Student: How does a binder grip a patch of greasy side chains and exposed backbone, with positive charges at its edge? That is the problem posed by this site on a DUF2922 domain-containing protein from Jeotgalibaca porci.

The target is: MEKTLTLELKFKTSEGKNKNLTLRNPAAELTASAIKPVMETIVGLDVFDIEGVNPYSIADSARYVERIITDIL

The starting minibinder, of 89 residues, is: SKELLTLMQIAIKFLQTAIYKNGNVEKVANWIIKAFKNDLPGDKKLIGLVKQIKEAYKTSKKKALKLLEEFKKYARKNYGVVVDDFHDD

The two are predicted to dock like this:
Amino acid sequence: MEKTLTLELKFKTSEGKNKNLTLRNPAAELTASAIKPVMETIVGLDVFDIEGVNPYSIADSARYVERIITDIL
Amino acid sequence: SKELLTLMQIAIKFLQTAIYKNGNVEKVANWIIKAFKNDLPGDKKLIGLVKQIKEAYKTSKKKALKLLEEFKKYARKNYGVVVDDFHDD
């Protein structure tokens, strides 16, 4: 149990909605200088425009999410 | 490096999504091949697996998915990189 770490890469779709790309078991302590170029590459690829919507249209933000479960009983 | 391992994880996840969602697999694979030739030129098998997925997808989604699982296994074994099975986010 215990701790889990995920990395959430947030994008805006071409319709202005939110789209997350979620990575489980990420490398810890990545900086903006490491992540931002990768997110911009994903935006530039534009490979998922299947129904007139690009789900990765604008890079928005990135964050680590840590979940800690501590059993009291 | 941590950055390279994270790039690899993202690349695999993106390629997987492109195959399952009928995206532009060739464009994604070409990007990954270029990135790996630049950052991991000595790992010809890693690069070769991406090339095989790209070519297999042209004729068989099922074959491309089998090769994708080999790619994921190779990445886990040699780099500790894990990508979960596909599901719609």

Tutor: Every structure and binding effect here is a model prediction, so experiments might show something different. Each variant is built on the best design so far, the reference, and compared with it. Replacements are always in the binder.

Student: Take Thr17Phe + Asp89Tyr. Thr17, in the first helix, rests on target Phe48, and the terminal Asp89 forms a salt bridge with target Lys19. What is the impact on binding?

Tutor: Predicted strength is unaffected. Phe17 still meets target Phe48, while Tyr89 only grazes target Lys19. That bridge seems dispensable, unless the replacements offset each other.

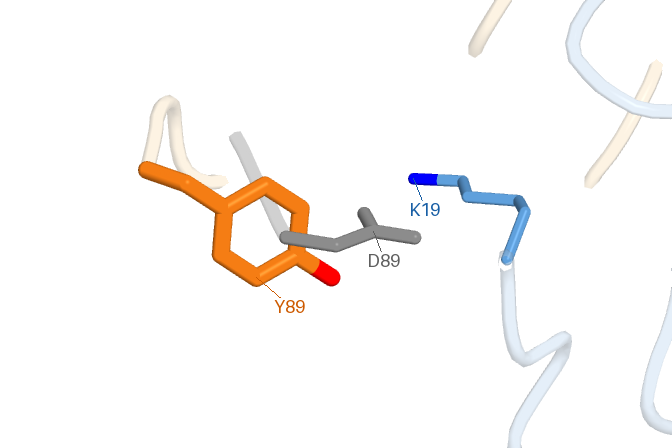
Asp89Tyr near target Lys19, with the old binder overlaid on the new pose, the old side chain gray, the new orange and target residues blue. These views use one predicted model apiece and draw its polar contacts as dashes; a bond that most other predictions lack is treated as absent in the text.

Student: Ala11Tyr + Arg76Lys changes first- and fourth-helix residues with no steady target contact. Improvement or regression?

Tutor: Neither; it is predicted to perform on par. Both positions stay off the interface, which probably explains the tolerance.

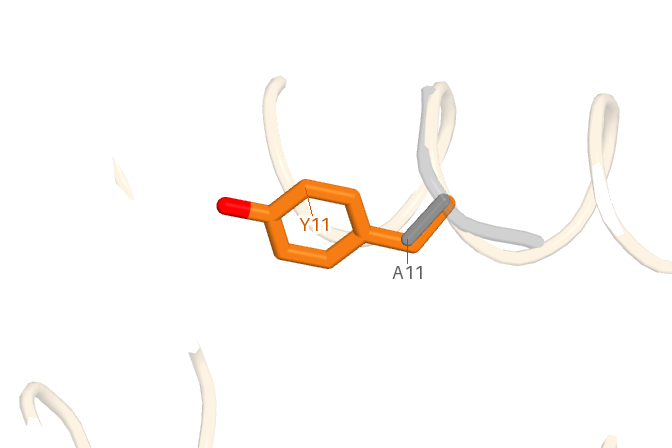
Ala11Tyr, with no target residue close enough to draw.

Student: In the first helix, Gln9 lies against target Leu23 and hydrogen-bonds to the backbone of target Arg24. Is Gln9Trp a stronger binder?

Tutor: No, it is predicted to be weaker. Trp9 touches target Thr22 and Leu23, but the hydrogen bond disappears, and binder Thr6 and Ile10 lose their hold on target Leu30 and Leu23, respectively. The bulky ring probably disturbs its neighbors while failing to replace the amide.

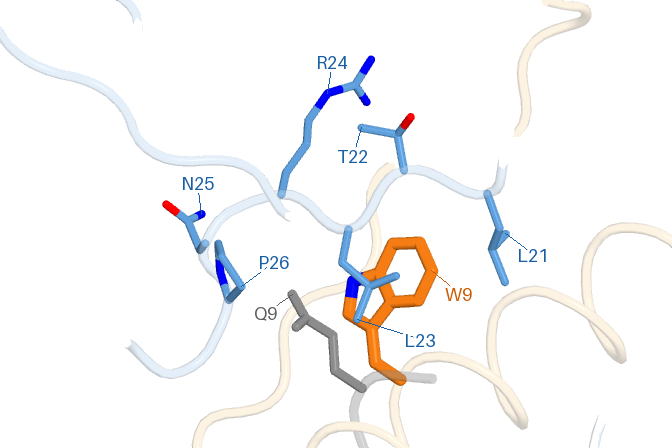
Gln9Trp beside target residues Leu21 through Pro26.

Student: What does Ile10Gln + Lys27Phe do? Ile10 nestles against target Leu23 and Ile42. Lys27, in the second helix, lies along target Leu45 and Val47 and hydrogen-bonds to the Leu45 backbone.

Tutor: Predicted strength falls sharply, and no reliable bound arrangement emerges. A polar amide among greasy residues could be responsible, as could the loss of lysine's hydrogen bond.

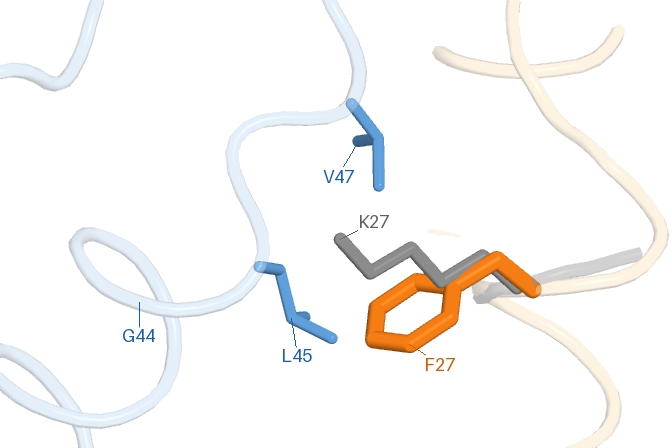
Lys27Phe near target Gly44, Leu45 and Val47, with the variant overlaid on the earlier pose.

Student: With Leu7Ala + Asp89Glu, first-helix Leu7 contacts target Val38, and Asp89 pairs with target Lys19. Better or worse?

Tutor: The prediction is about level. Ala7 hardly reaches target Val38, and Glu89 only brushes target Lys19 through Thr22. Binder Ile10 and Lys13 pick up target Leu9 and Thr22, respectively, perhaps compensating.

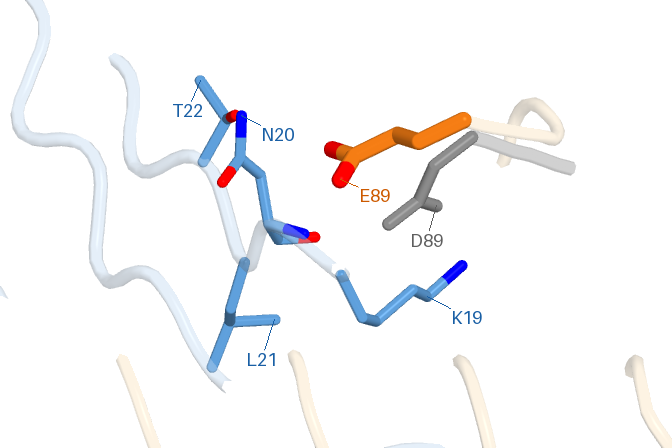
Asp89Glu beside target Lys19, Asn20, Leu21 and Thr22.

Student: At the first helix's start, Lys2 touches target Ala27 and Leu30 and bonds to the Ala28 backbone, while Glu3 touches target Leu30 and Ala34. Does Lys2Glu + Glu3Gln bind more strongly?

Tutor: No, it is modelled as equivalent. Glu2 keeps only target Ala27, and Gln3 meets target Ala34 and Val38. This end appears adaptable, so the starting design remains the reference.

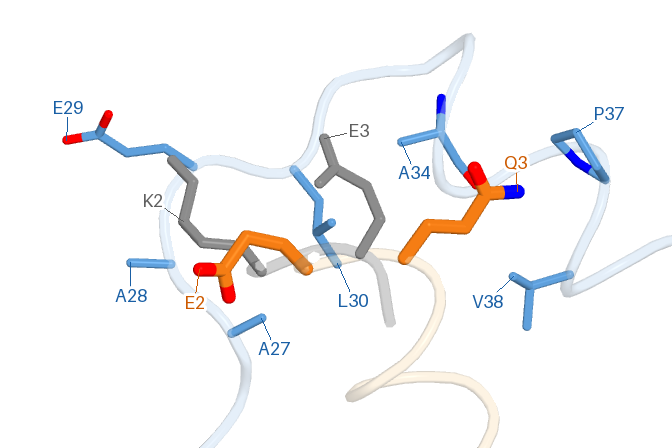
Lys2Glu + Glu3Gln near target Ala27 through Leu30, Ala34, Pro37 and Val38.

Student: Lys21, late in the first helix, just skims target Ile50. How does Lys21Leu affect binding?

Tutor: Predicted strength increases, making this the reference. Leu21 settles against target Phe48, where a hydrocarbon side chain plausibly suits the ring better than a charged one. Farther away, binder Asp88 gains a salt bridge to target Lys19, and binder Asp89 contacts target Asn20.

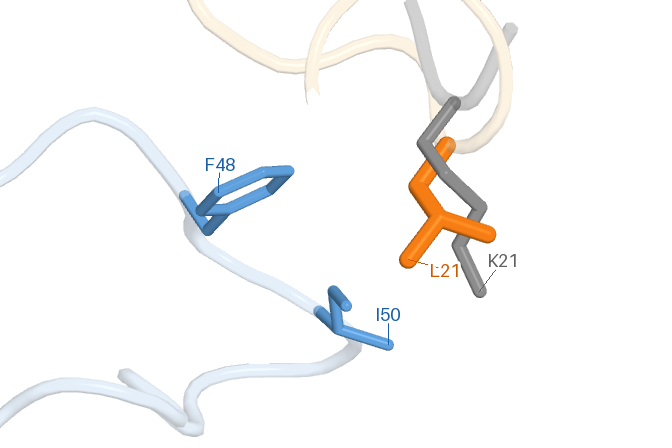
Lys21Leu with target Phe48 and Ile50.

Student: First-helix Phe14 sits among target Leu21, Ile42, Leu45, Val47, Phe48 and Tyr56. Second-helix Trp31 covers target Thr41 and Leu45. Is Phe14Ser + Trp31Ser a gain or a setback?

Tutor: A large predicted setback, with no dependable docking. Small polar serines presumably leave the hydrophobic surface uncovered, though neither replacement can be blamed alone.

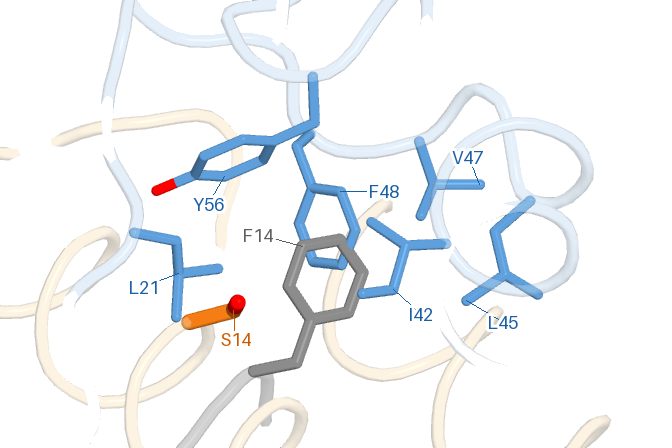
Phe14Ser amid target Leu21, Ile42, Leu45, Val47, Phe48 and Tyr56.

Student: Leu65, in the fourth helix, has no lasting target contact. Is Leu65Lys stronger?

Tutor: No, it is computed to be equivalent. Lys65 also stays clear of the target, and binder Asp89 releases target Asn20 at no apparent cost.

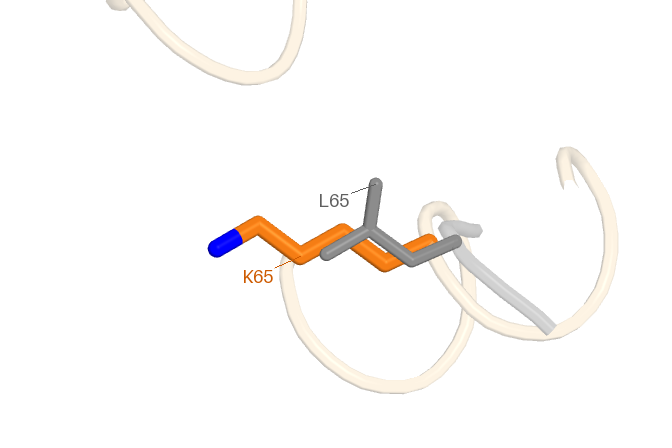
Leu65Lys, with no target residue within drawing range.

Student: In the tail, Asp84 leans on target Arg24 and forms a salt bridge with it. What is the effect of Asp84Glu?

Tutor: Predicted binding is essentially unchanged. The longer Glu84 still touches target Arg24 but loses the bridge, suggesting that this ion pair contributes little.

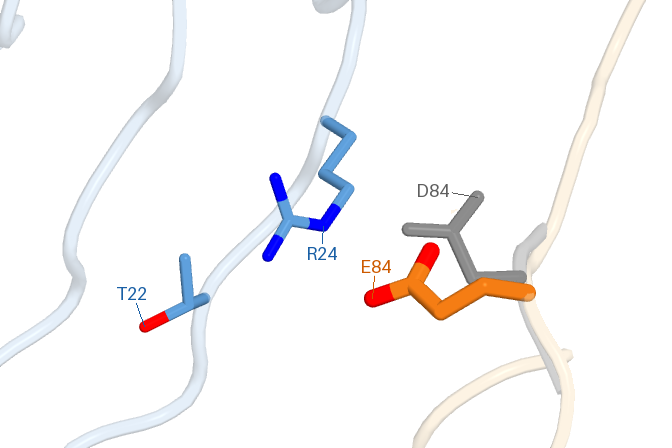
Asp84Glu near target Thr22 and Arg24.

Student: Back to Thr17, which rests on target Phe48. Is Thr17Pro an improvement or a regression?

Tutor: A severe predicted regression, without a trustworthy bound structure. Proline lacks the backbone hydrogen a helix needs, so it probably distorts the main binding helix. The earlier tolerance of phenylalanine points to the backbone too.

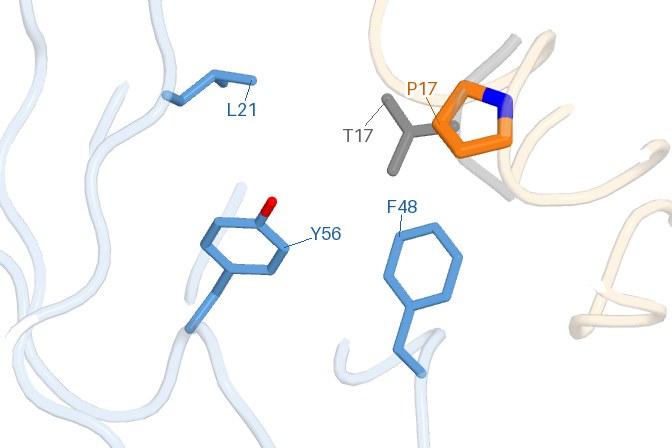
Thr17Pro near target Leu21, Phe48 and Tyr56.

Student: Consider Leu7Glu + Lys34Ser. Leu7 contacts target Val38, while second-helix Lys34 has no steady target partner. Is this stronger?

Tutor: Yes, it is predicted to be stronger, and both replacements enter the reference. Glu7 still lies against target Val38, and Ser34 stays off the target. Binder Trp31 now reaches target Val38, and binder Glu3 meets target Ala34. That adjusted packing may help, but the credit cannot be divided between the replacements.

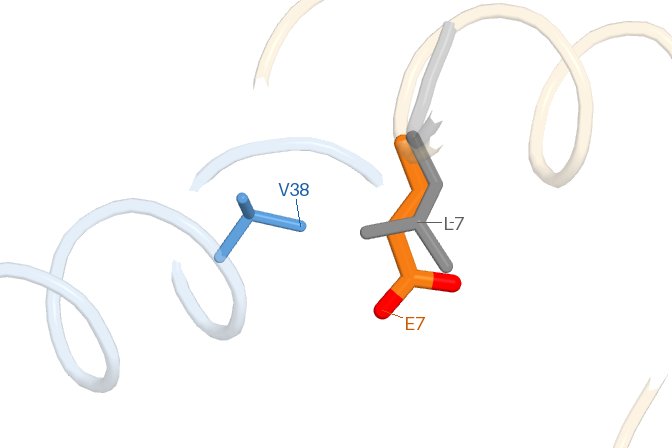
Leu7Glu beside target Val38.

Student: Ile10 now touches target Leu9, Leu23 and Val38, and Phe14 touches target Ile42, Val47, Phe48 and Tyr56. What happens with Ile10Lys + Phe14Arg?

Tutor: Predicted strength drops steeply, and the binder finds no convincing placement. Burying positive charges among nonpolar groups is probably too costly.

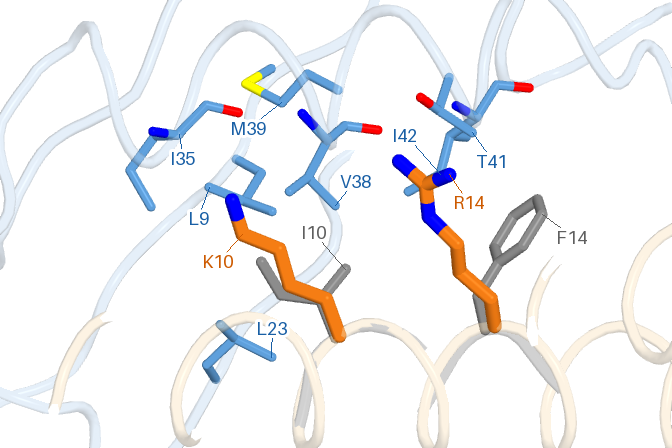
Ile10Lys + Phe14Arg overlaid on the earlier pose, near target Leu9, Leu23, Ile35, Val38, Met39, Thr41 and Ile42.

Student: Asp88 pairs with target Lys19, and Asp89 rests on target Asn20. Does Asp88Glu + Asp89Phe improve or regress?

Tutor: It regresses greatly in the prediction. Glu88 has no steady target contact, Phe89 merely grazes target Lys19, and binder Trp31 loses target Val38. Losing the bridge and a negative charge may matter, but earlier variants gave up tail bridges harmlessly, so the size of the drop is not fully explained.

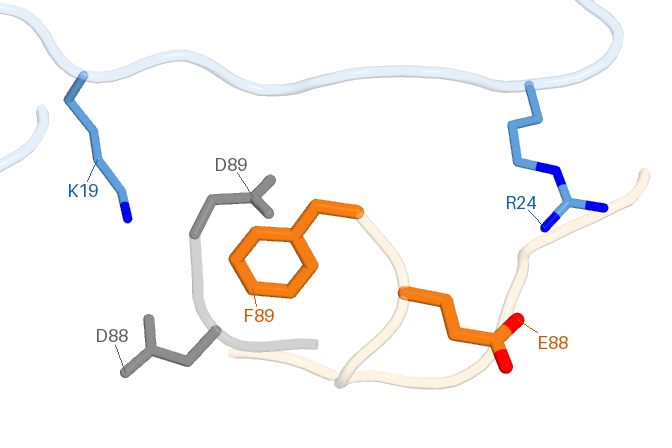
Asp88Glu + Asp89Phe near target Lys19 and Arg24, with the old binder overlaid on the new pose.

Student: Ala75, in the fourth helix, makes no regular target contact. Is Ala75Val stronger?

Tutor: No, the prediction is equivalent. Val75 remains off the interface, and the contact shifts elsewhere apparently amount to little.

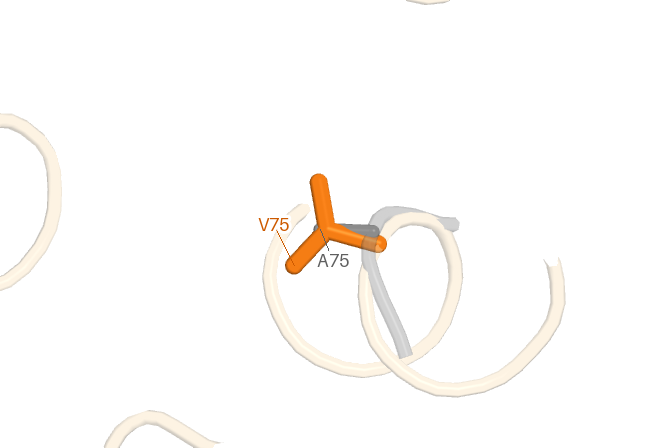
Ala75Val, with no target residue near enough to show.

Student: What is the impact of Ile10Leu, where isoleucine fits against target Leu9, Leu23 and Val38?

Tutor: Predicted strength decreases greatly. Leu10 touches the same residues, but binder Glu7 and Trp31 both lose target Val38. Leucine branches one carbon farther from the backbone, which may upset the surrounding fit. Equal greasiness does not guarantee an equal fit.

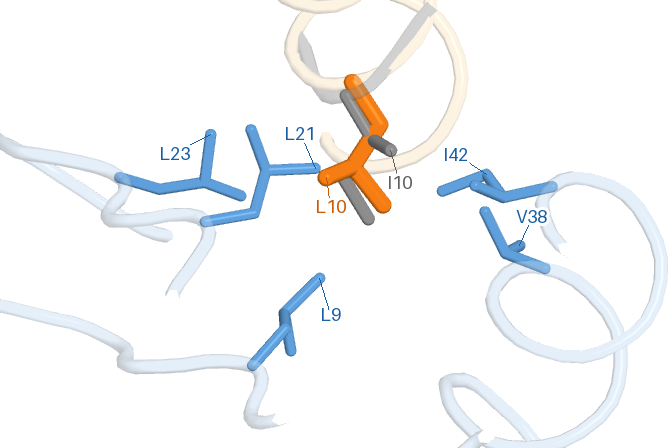
Ile10Leu among target Leu9, Leu21, Leu23, Val38 and Ile42.

Student: Gly23, in the loop after the first helix, skims target Val47 and Phe48, and Asp89 contacts target Asn20. Is Gly23Ala + Asp89Glu a step forward or back?

Tutor: Neither; it is modelled on par. Ala23 rests on target Phe48, while Glu89 only brushes target Lys19, Asn20 and Thr22. Any benefit from the added methyl seems small or offset.

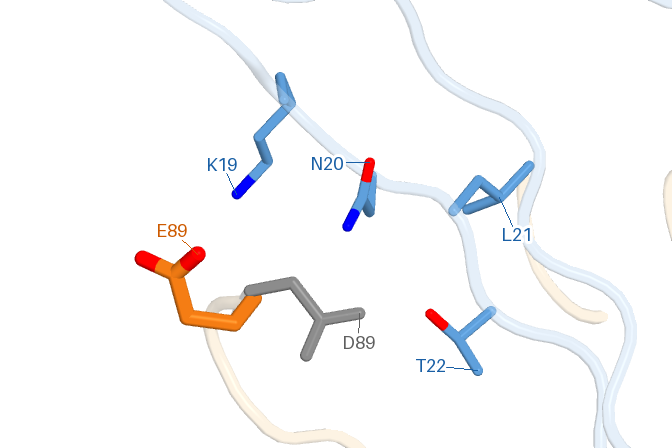
Asp89Glu alongside target Lys19 through Thr22.

Student: In that loop, Asn24 touches target Val47, and their backbones share a hydrogen bond. Is Asn24Asp stronger?

Tutor: No, predicted binding is equivalent. Asp24 keeps both interactions, probably because it is similar in shape and the bond needs only the main chain.

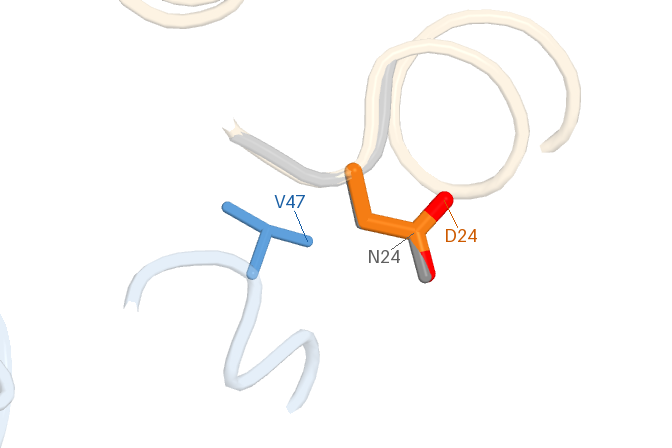
Asn24Asp with target Val47.

Student: Second-helix Asn38 has no steady target contact. How does Asn38Lys affect binding?

Tutor: Predicted strength increases, and it becomes the reference. Lys38 has no steady contact either, although binder Lys27 regains its packing against target Leu45. Lysine may favor the helix, but the contacts do not really explain the gain.

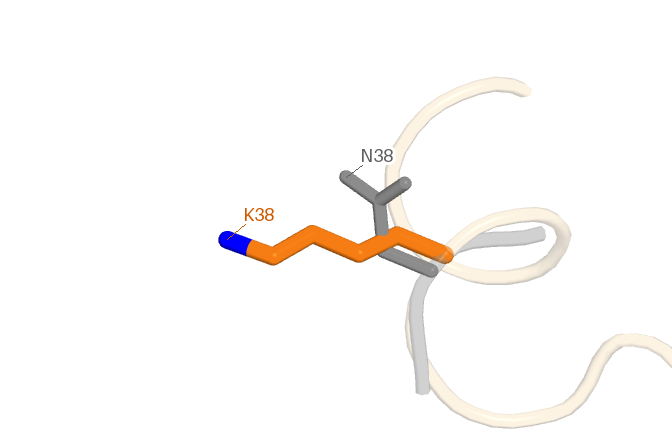
Asn38Lys, with no target residue close enough to appear.

Student: Which design is best overall?

Tutor: The one carrying Leu7Glu + Lys21Leu + Lys34Ser + Asn38Lys. It is predicted to bind far better than the start, with a confidently modelled interface.

Its sequence is: SKELLTEMQIAIKFLQTAIYLNGNVEKVANWIISAFKKDLPGDKKLIGLVKQIKEAYKTSKKKALKLLEEFKKYARKNYGVVVDDFHDD

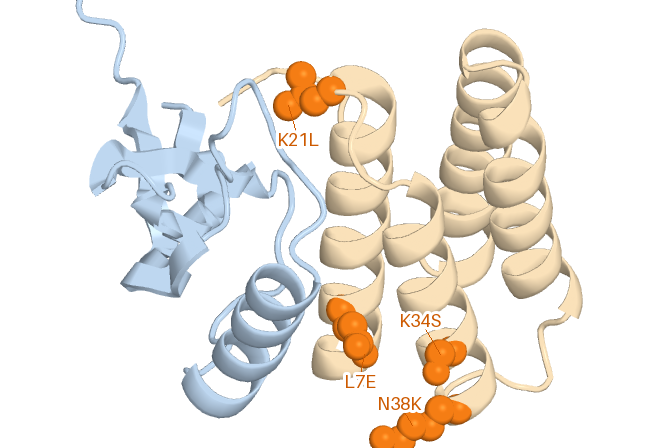
The final complex, with the target pale blue, the binder pale orange and side chains that differ from the start as orange spheres.

Student: So what does this target want from a binder?

Tutor: The predictions favor an unbroken first helix with a closely fitted hydrophobic face. That means isoleucine at binder position 10 against target Leu9, Leu23 and Val38, and leucine at 21 against target Phe48 and Ile50. They also support keeping the aromatic Phe14 in the cluster around target Ile42 and Phe48, and Trp31 over target Val38, Thr41 and Leu45, though these were only replaced in pairs.

Around that core, the modelled interface uses binder Gln9, Asn24 and Lys27 to hydrogen-bond with the target backbone, and an acidic tail to meet target Lys19 and Arg24. Binder position 7 needs no greasy side chain, and the helix's start is flexible in its demands. The predictions argue against polar or charged residues in the core, leucine at 10, tryptophan at 9, proline at 17, and replacing both terminal aspartates together.